The target was a helix-turn-helix type 11 domain-containing protein from an archaeon, possibly a single domain of it, and the binder was a nanobody.

Target sequence: MSIQEKIKDILMQHIGKDNAIPSVEIANQLGIDAGSSKVTIRRKIKKTMIEYELPFASTNKGYYLKTIRF

Starting nanobody: QVQLQESGGGLVQAGGSLRLSCTASGRTSIINQMGWFRQAPGKDREFVAAIVWKLGITDNAGSVKGRFTISRDNAKNTVYLQMNSLKPEDTAVYYCAATRRIGTTRVEDYDYWGQGTQVTVSS

Predicted structure:
């Protein structure tokens, strides 16, 4: 499973703005050192959000999947 | 890169039941939603049911609500359509479909399709 697929799976478990997950916690779940700059993990998350065409969003508190309504 | 194979179609009397299966293979990690569509002779392909793959959230077309149930077995990469209280108007070719999107019931949003399985409901 690619890093983008793993990030996608994590984000799909965080539904709604109030359940946003911070980039540091995404890095922790992946076993990745987030580093002091955190630039690398945020770039990977952004790539995932573009690649999958899913209704992901972000706030200053983290990343989430928008609520699904059929 | 994704292949879908339906099974379980056939001939059944009105009021009867049938269970369709669809198994996905290939690069299944890109699938986020699966669905069933159907096409009766002379009609356009229409939505029947959908399931958001890992979340289990489902939707059914109004015409089959209460009679058809979509479900999944993630270990087998398989979705099912349990069809109960079948009517002659349910007669159609049933297609399994998969998409990278979620929350959609539109034919044009599904990227991968099976070859279809015939369901015939006799009076």

The site combined charged target residues, including Lys8 and Glu53, with a hydrophobic surface formed by Met12, Ile15, Leu54, Pro55, Leu65, Ile68 and Phe70. Residues were numbered sequentially along each chain, without an antibody scheme. Every structure and binding effect was computed rather than measured. Each round altered the best design so far, called the reference.

Round 1 combined p.Leu55Ile, p.Ile102Phe, p.Gly103Ile and p.Thr105Met. Binder Leu55 had rested against target Met12 and Ile15, and binder Ile102 against target Leu54, Pro55, Leu65 and Ile68. Binder Gly103 had grazed target residues 68–70, while binder Thr105 met target Phe70. Predicted affinity decreased. No reliable pose emerged; perhaps the bulkier CDR3 loop no longer fitted.

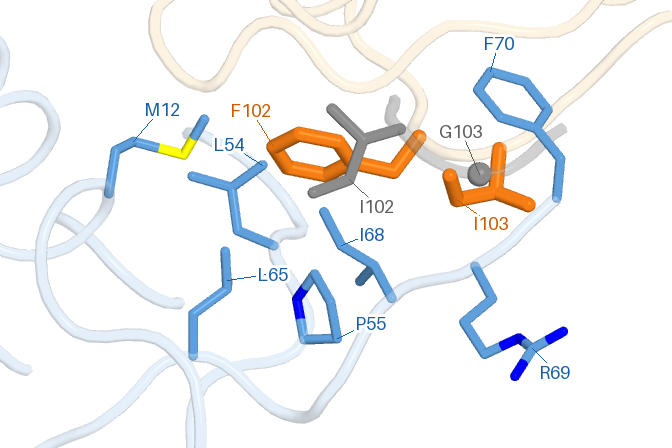
Binder p.Ile102Phe and p.Gly103Ile near target Leu54, Ile68 and Phe70, with old side chains gray, new ones orange and target residues blue. The close-ups each come from a single predicted structure, whose polar contacts are dashed; the text follows the consensus of the predictions, so the two can differ.

Round 2 tried p.Arg27His, p.Asn32Arg and p.Ile102Leu. In the binder, Arg27 had lacked a steady partner, Ile102 had occupied the hydrophobic patch, and Asn32 had hydrogen-bonded to target Lys8 and touched target Leu54. The variant was predicted to bind worse. Its placement was uncertain, though arginine beside a lysine could have caused repulsion.

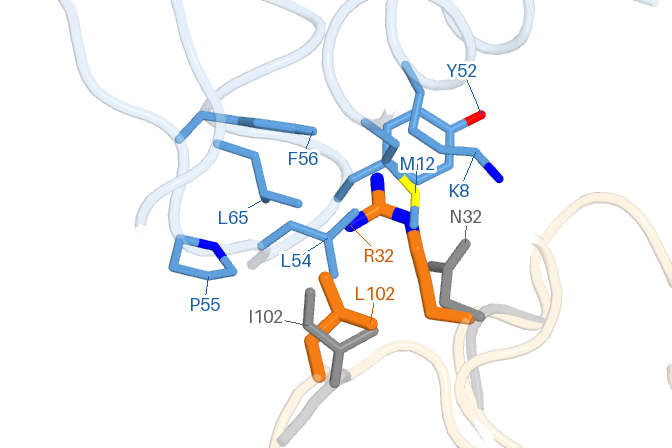
Binder p.Ile102Leu and p.Asn32Arg, overlaid on the earlier pose, near target Lys8 and Leu54.

Round 3 made only p.Gln33Trp, where the CDR1 glutamine had leaned on target Phe70. This was predicted to weaken binding. No dependable pose remained, possibly because tryptophan needed too much room.

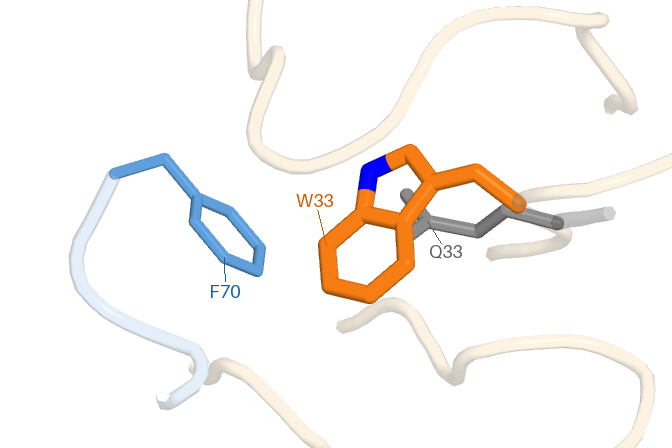
Binder p.Gln33Trp beside target Phe70.

In round 4, p.Lys54Thr replaced a CDR2 lysine that had formed a salt bridge with target Asp9. Predicted affinity hardly changed, and the reference stayed. Threonine merely brushed target Met12, suggesting that the bridge was dispensable.

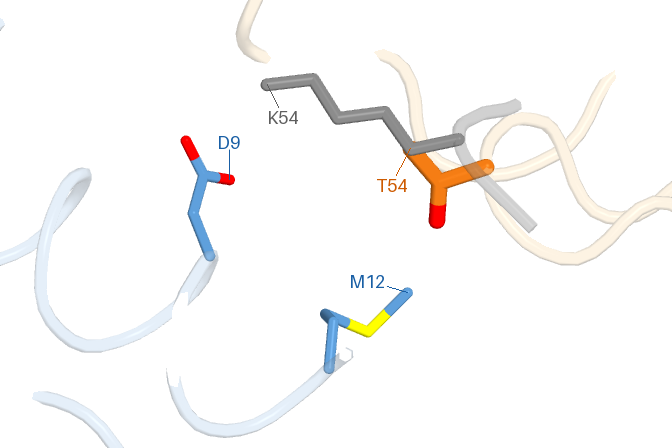
Binder p.Lys54Thr with target Asp9 and Met12.

Round 5 joined p.Gln33His, p.Lys54Arg and p.Thr104Asp. The old residues had, respectively, contacted target Phe70, paired with target Asp9 and skimmed that same phenylalanine. The modelled interface deteriorated. Without a trustworthy pose, no contact could explain why.

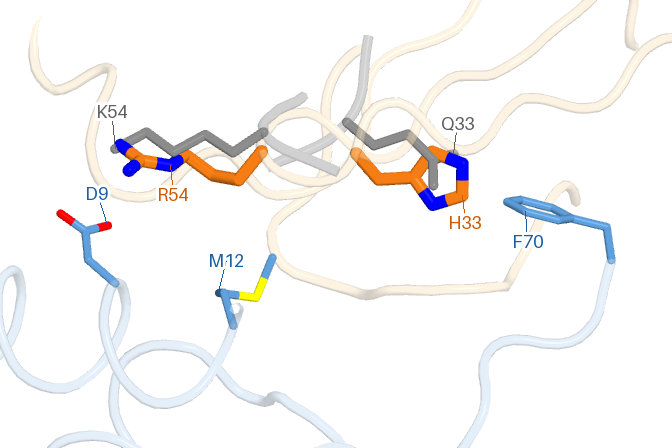
Binder p.Lys54Arg and p.Gln33His near target Asp9, Met12 and Phe70.

Round 6 paired p.Trp53Thr, at a position without steady contacts, with p.Ile102Val on the hydrophobic patch. The design was predicted to bind about as well and was not kept. Binder Thr53 found no partner, and binder Val102 lost target Leu65 but held the remaining contacts, which apparently sufficed. Binder Arg100 gained a salt bridge to target Glu53.

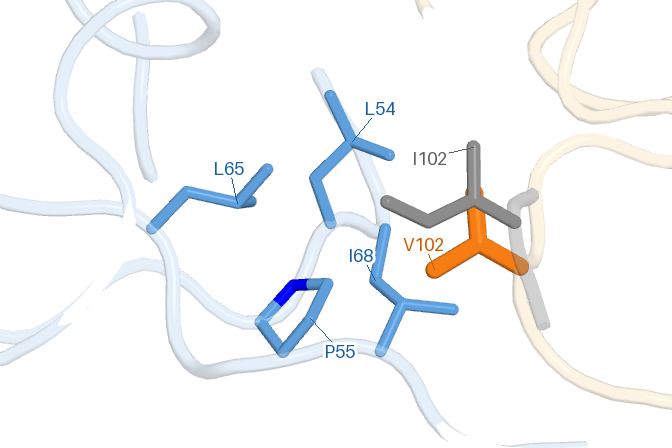
Binder p.Ile102Val among target Leu54, Pro55, Leu65 and Ile68.

Round 7 introduced p.Arg27Lys and p.Ile102Arg, changing the unpartnered arginine and the same patch-bound isoleucine. By the model, binding became less likely. The nanobody could not be placed confidently, plausibly because burying a charge among nonpolar side chains is costly.

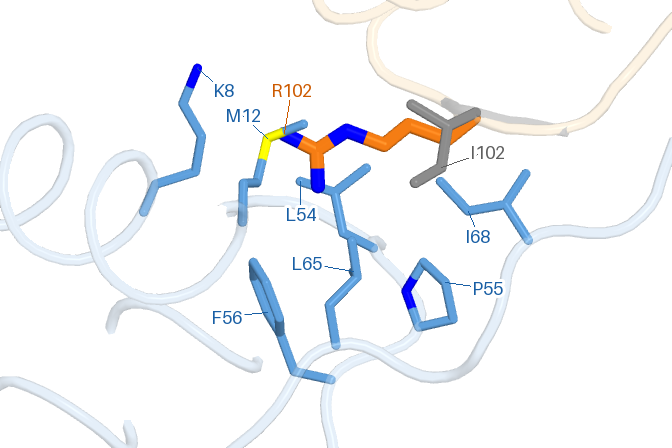
Binder p.Ile102Arg, overlaid on the earlier pose, near target Leu54, Leu65 and Ile68.

Round 8 tested p.Arg27Tyr and p.Arg100Asn. Of these binder arginines, only Arg100 had reached the target, lightly touching its Tyr52 and Leu54. Predicted affinity decreased. The pose was unresolved, and those faint contacts offered little explanation.

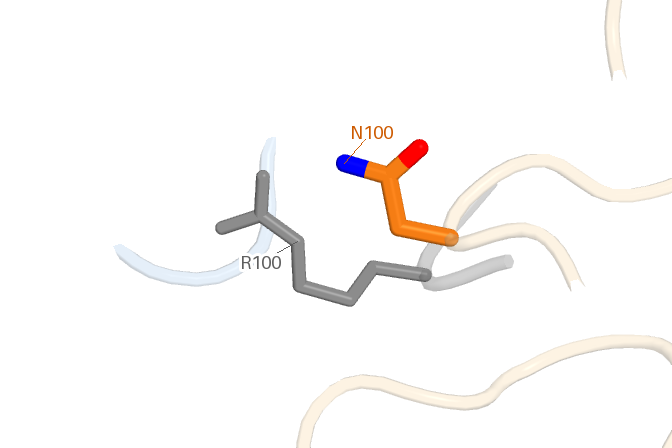
The binder substitution p.Arg100Asn.

Round 9 brought p.Asn32Asp and p.Asp59Glu. Binder Asn32 had hydrogen-bonded to target Lys8, and binder Asp59 had lain against target Phe70. The modelled interface improved, making this the reference. Binder Asp32 now formed a salt bridge with target Lys8 while still touching target Leu54. Binder Glu59 retained target Phe70, although binder Ala50 lost it. Adding a complementary charge without adding bulk was the likely benefit, but neither substitution was tested alone.

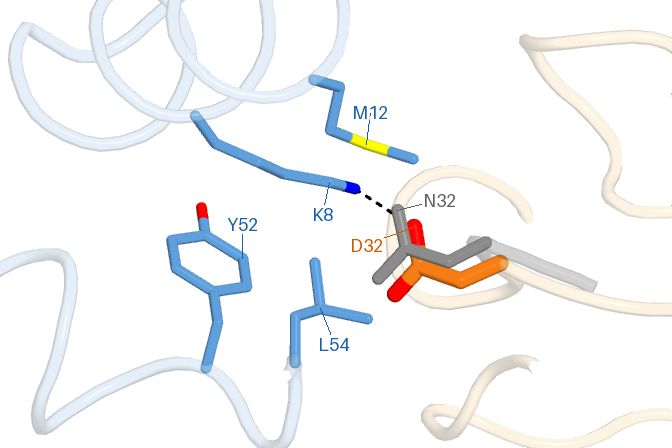
Binder p.Asn32Asp with target Lys8, Met12, Tyr52 and Leu54.

Round 10 applied p.Lys54Gly to the lysine paired with target Asp9. The variant was predicted to bind worse and had no convincing pose. Since threonine had been tolerated, loop flexibility in this sequence seemed a likelier cause than the missing bridge.

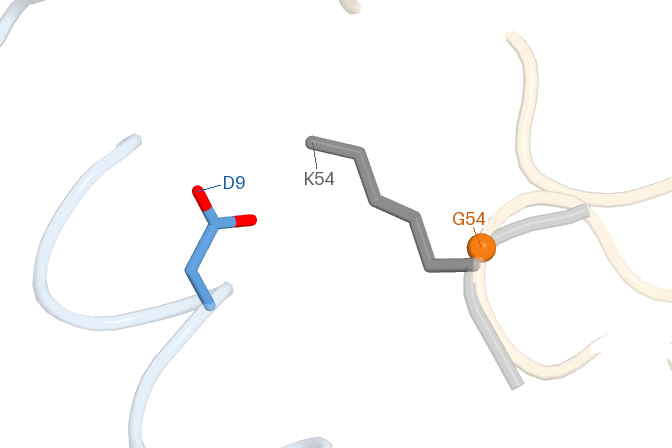
Binder p.Lys54Gly beside target Asp9.

Round 11 combined p.Ile30Arg, p.Lys54Gly and p.Leu55Asn. The isoleucine had lacked steady contacts, the lysine had bridged to target Asp9, and the leucine had covered target Met12 and Ile15. Predicted affinity increased, and all three substitutions entered the reference. Binder Gly54 made a backbone hydrogen bond to target Gln13. Binder Asn55 kept leucine's contacts and hydrogen-bonded to the backbone of target Met12. Binder Arg30 had no partner, and binder Arg101 lost its salt bridge to target Glu53. Glycine permits unusual backbone angles, which may have paid off only alongside the asparagine.

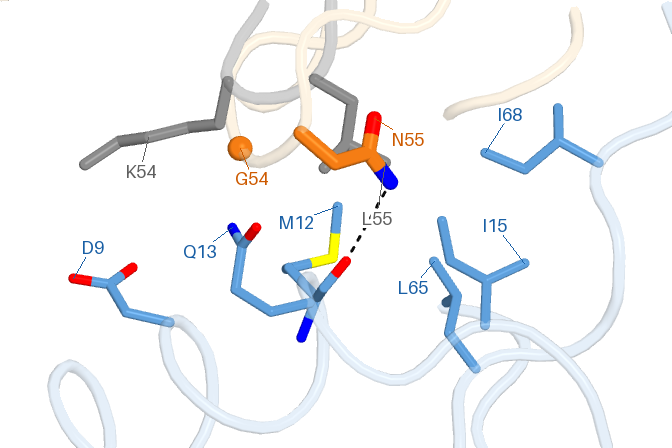
Binder p.Leu55Asn and p.Lys54Gly near target Met12, Gln13 and Ile15.

Round 12 made p.Thr58Ser, p.Thr99Ser, p.Arg101Lys and p.Val107Pro. Binder Thr58 had grazed target Phe70; the others had no lasting contacts. Together they were predicted to strengthen binding and were carried forward. Binder Lys101 now lay against target Glu53, with which binder Arg100 formed a salt bridge, and binder Arg30 reached target Tyr52. The loops may have settled differently, though no single substitution could be credited.

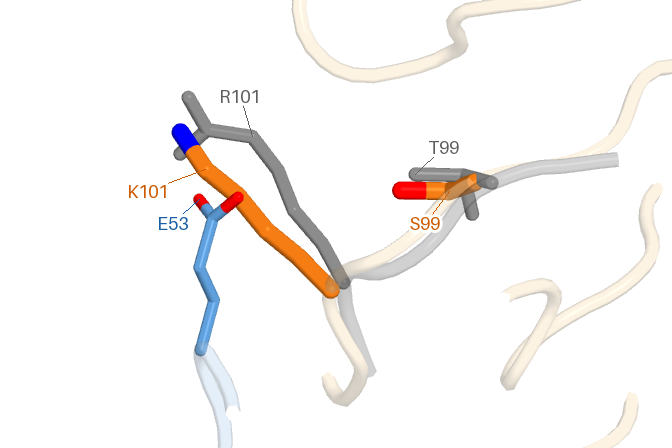
Binder p.Arg101Lys and p.Thr99Ser with target Glu53.

In round 13, p.Thr104Val changed a residue that had only skimmed target Phe70. Predicted affinity held level, so the reference stood. Valine made equally little contact, probably too little for its hydrophobicity to matter.

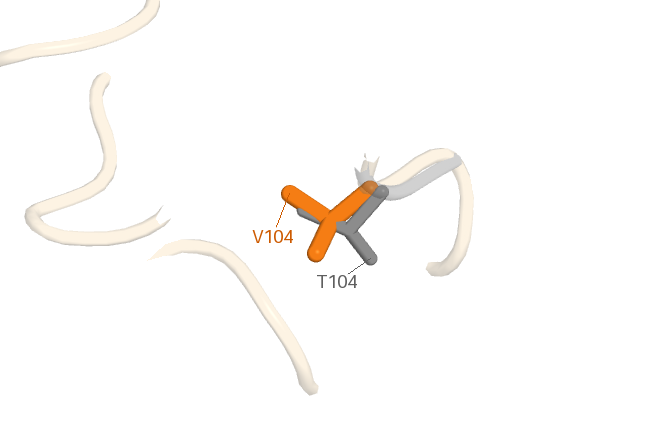
The binder substitution p.Thr104Val.

Round 14 tested p.Ile102Val alone, shortening the side chain on target Leu54, Pro55, Leu65 and Ile68. The modelled interface was about as good, and isoleucine stayed. Valine lost target Leu65 and binder Ile57 lost target Ile68, while binder Gln33 picked up target Phe70, perhaps compensating.

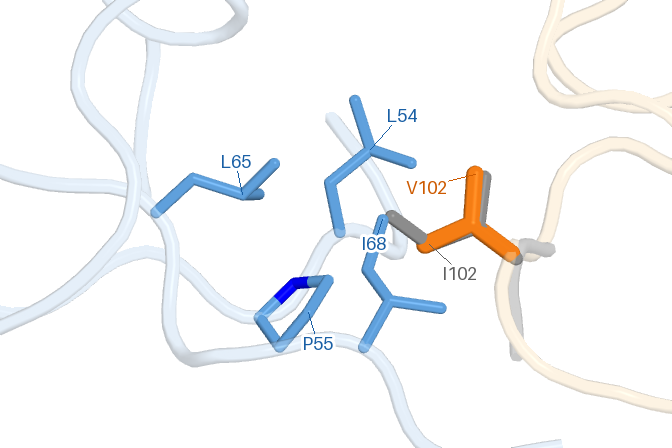
Binder p.Ile102Val with target Leu54, Pro55, Leu65 and Ile68.

Round 15 introduced p.Arg30Leu, p.Ile102Leu, p.Gly103Arg and p.Thr105Ser. On the target, the old residues had respectively met Tyr52, the hydrophobic patch, residues 68–70 (faintly) and Phe70. Predicted affinity decreased sharply. No credible pose remained to show why, although both variants with leucine at binder position 102 had now fared poorly.

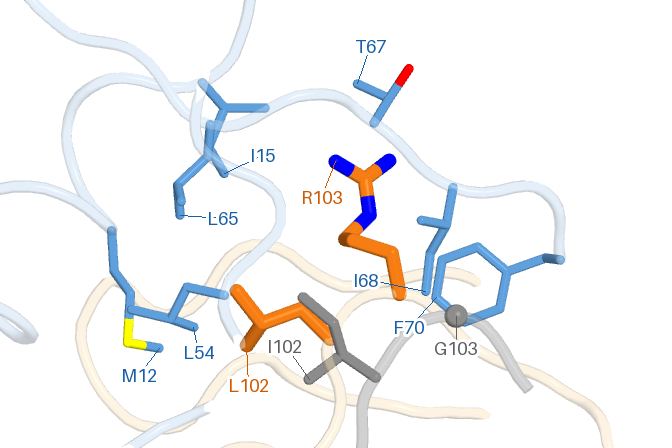
Binder p.Ile102Leu and p.Gly103Arg near target Leu54, Leu65, Ile68 and Phe70.

Round 16 isolated p.Trp53Thr, replacing a tryptophan without steady target contacts. The design was predicted to bind better and became the reference. Threonine had no partner either, but binder Asp32 and Val52 both gained contact with target Met12. The benefit was probably indirect and dependent on context, since round 6 had shown none.

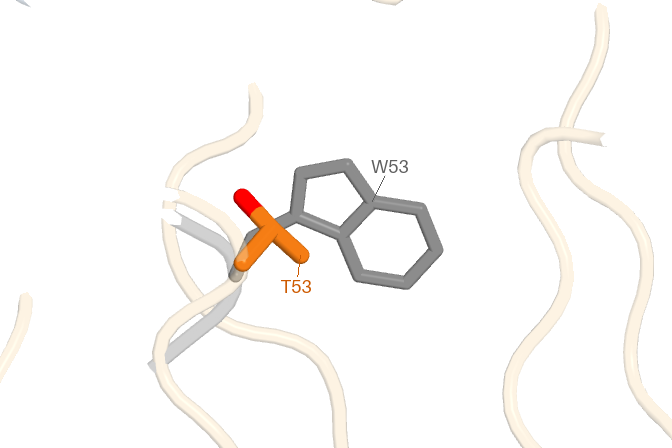
The binder substitution p.Trp53Thr.

Round 17 repeated p.Ile102Val in this new reference, where isoleucine still covered the same patch. By the model, binding was about equally likely, and the reference was retained. Valine again fell short of target Leu65, evidently at little cost, while binder Val52 replaced binder Ile57 against target Ile68.

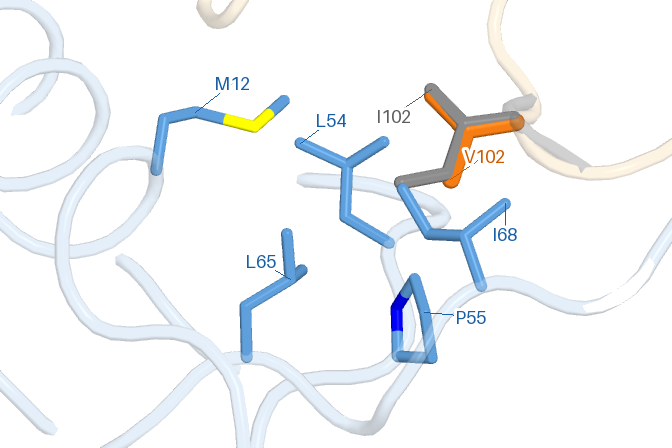
Binder p.Ile102Val near target Leu54, Pro55, Leu65 and Ile68.

Round 18 combined p.Arg30Ser, p.Asp32Asn, p.Glu59Asp and p.Ile102Phe. Binder Arg30 had by now engaged target Glu51 through a salt bridge and a hydrogen bond to its backbone, besides touching target Tyr52. The others had held target Lys8, Phe70 and the hydrophobic patch, respectively. The modelled interface deteriorated greatly. No reliable pose was found; lost charge pairing and crowding by phenylalanine were both plausible causes.

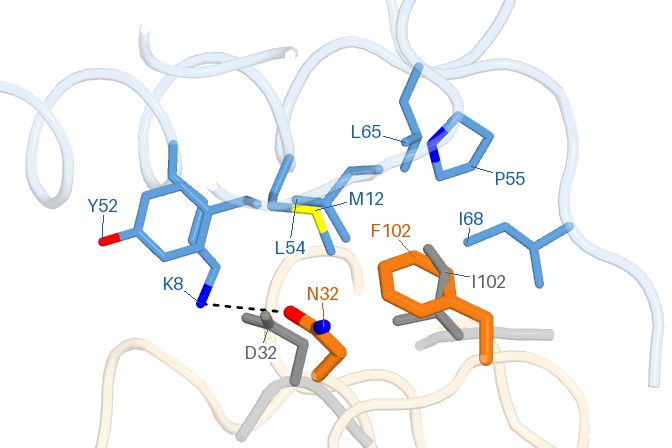
Binder p.Ile102Phe and p.Asp32Asn near target Lys8, Leu54 and Ile68.

The best design came from round 16 and carried the substitutions of rounds 9, 11, 12 and 16. It was predicted to bind far better than the start, with moderate confidence in its modelled interface.

Final nanobody: QVQLQESGGGLVQAGGSLRLSCTASGRTSRIDQMGWFRQAPGKDREFVAAIVTGNGISENAGSVKGRFTISRDNAKNTVYLQMNSLKPEDTAVYYCAASRKIGTTRPEDYDYWGQGTQVTVSS

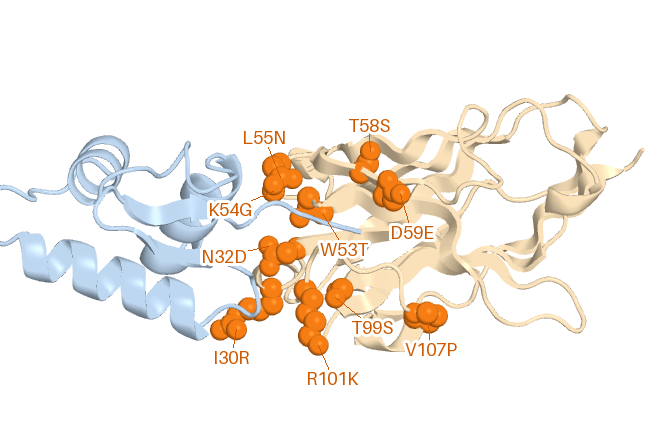
The final complex, with the target pale blue, the binder pale orange and side chains differing from the start as orange spheres.

Overall, the predictions favored a hydrophobic core with complementary charges around it. Binder position 102 suited a compact, beta-branched isoleucine or valine on target Leu54, Pro55 and Ile68. Around it, the favored arrangement put binder Asp32 against target Lys8, binder Arg30 against target Glu51, and binder Arg100 and Lys101 beside target Glu53. Binder Gly54 and Asn55 supplied hydrogen bonds to target Gln13 and Met12, with a small threonine preferred at binder position 53, while binder Gln33, Glu59 and Thr105 surrounded target Phe70. In the binder, the predictions argued against tryptophan at 33 and against glycine at 54 introduced alone. They also disfavored every variant with phenylalanine, leucine or arginine at 102, although those always arrived with other substitutions.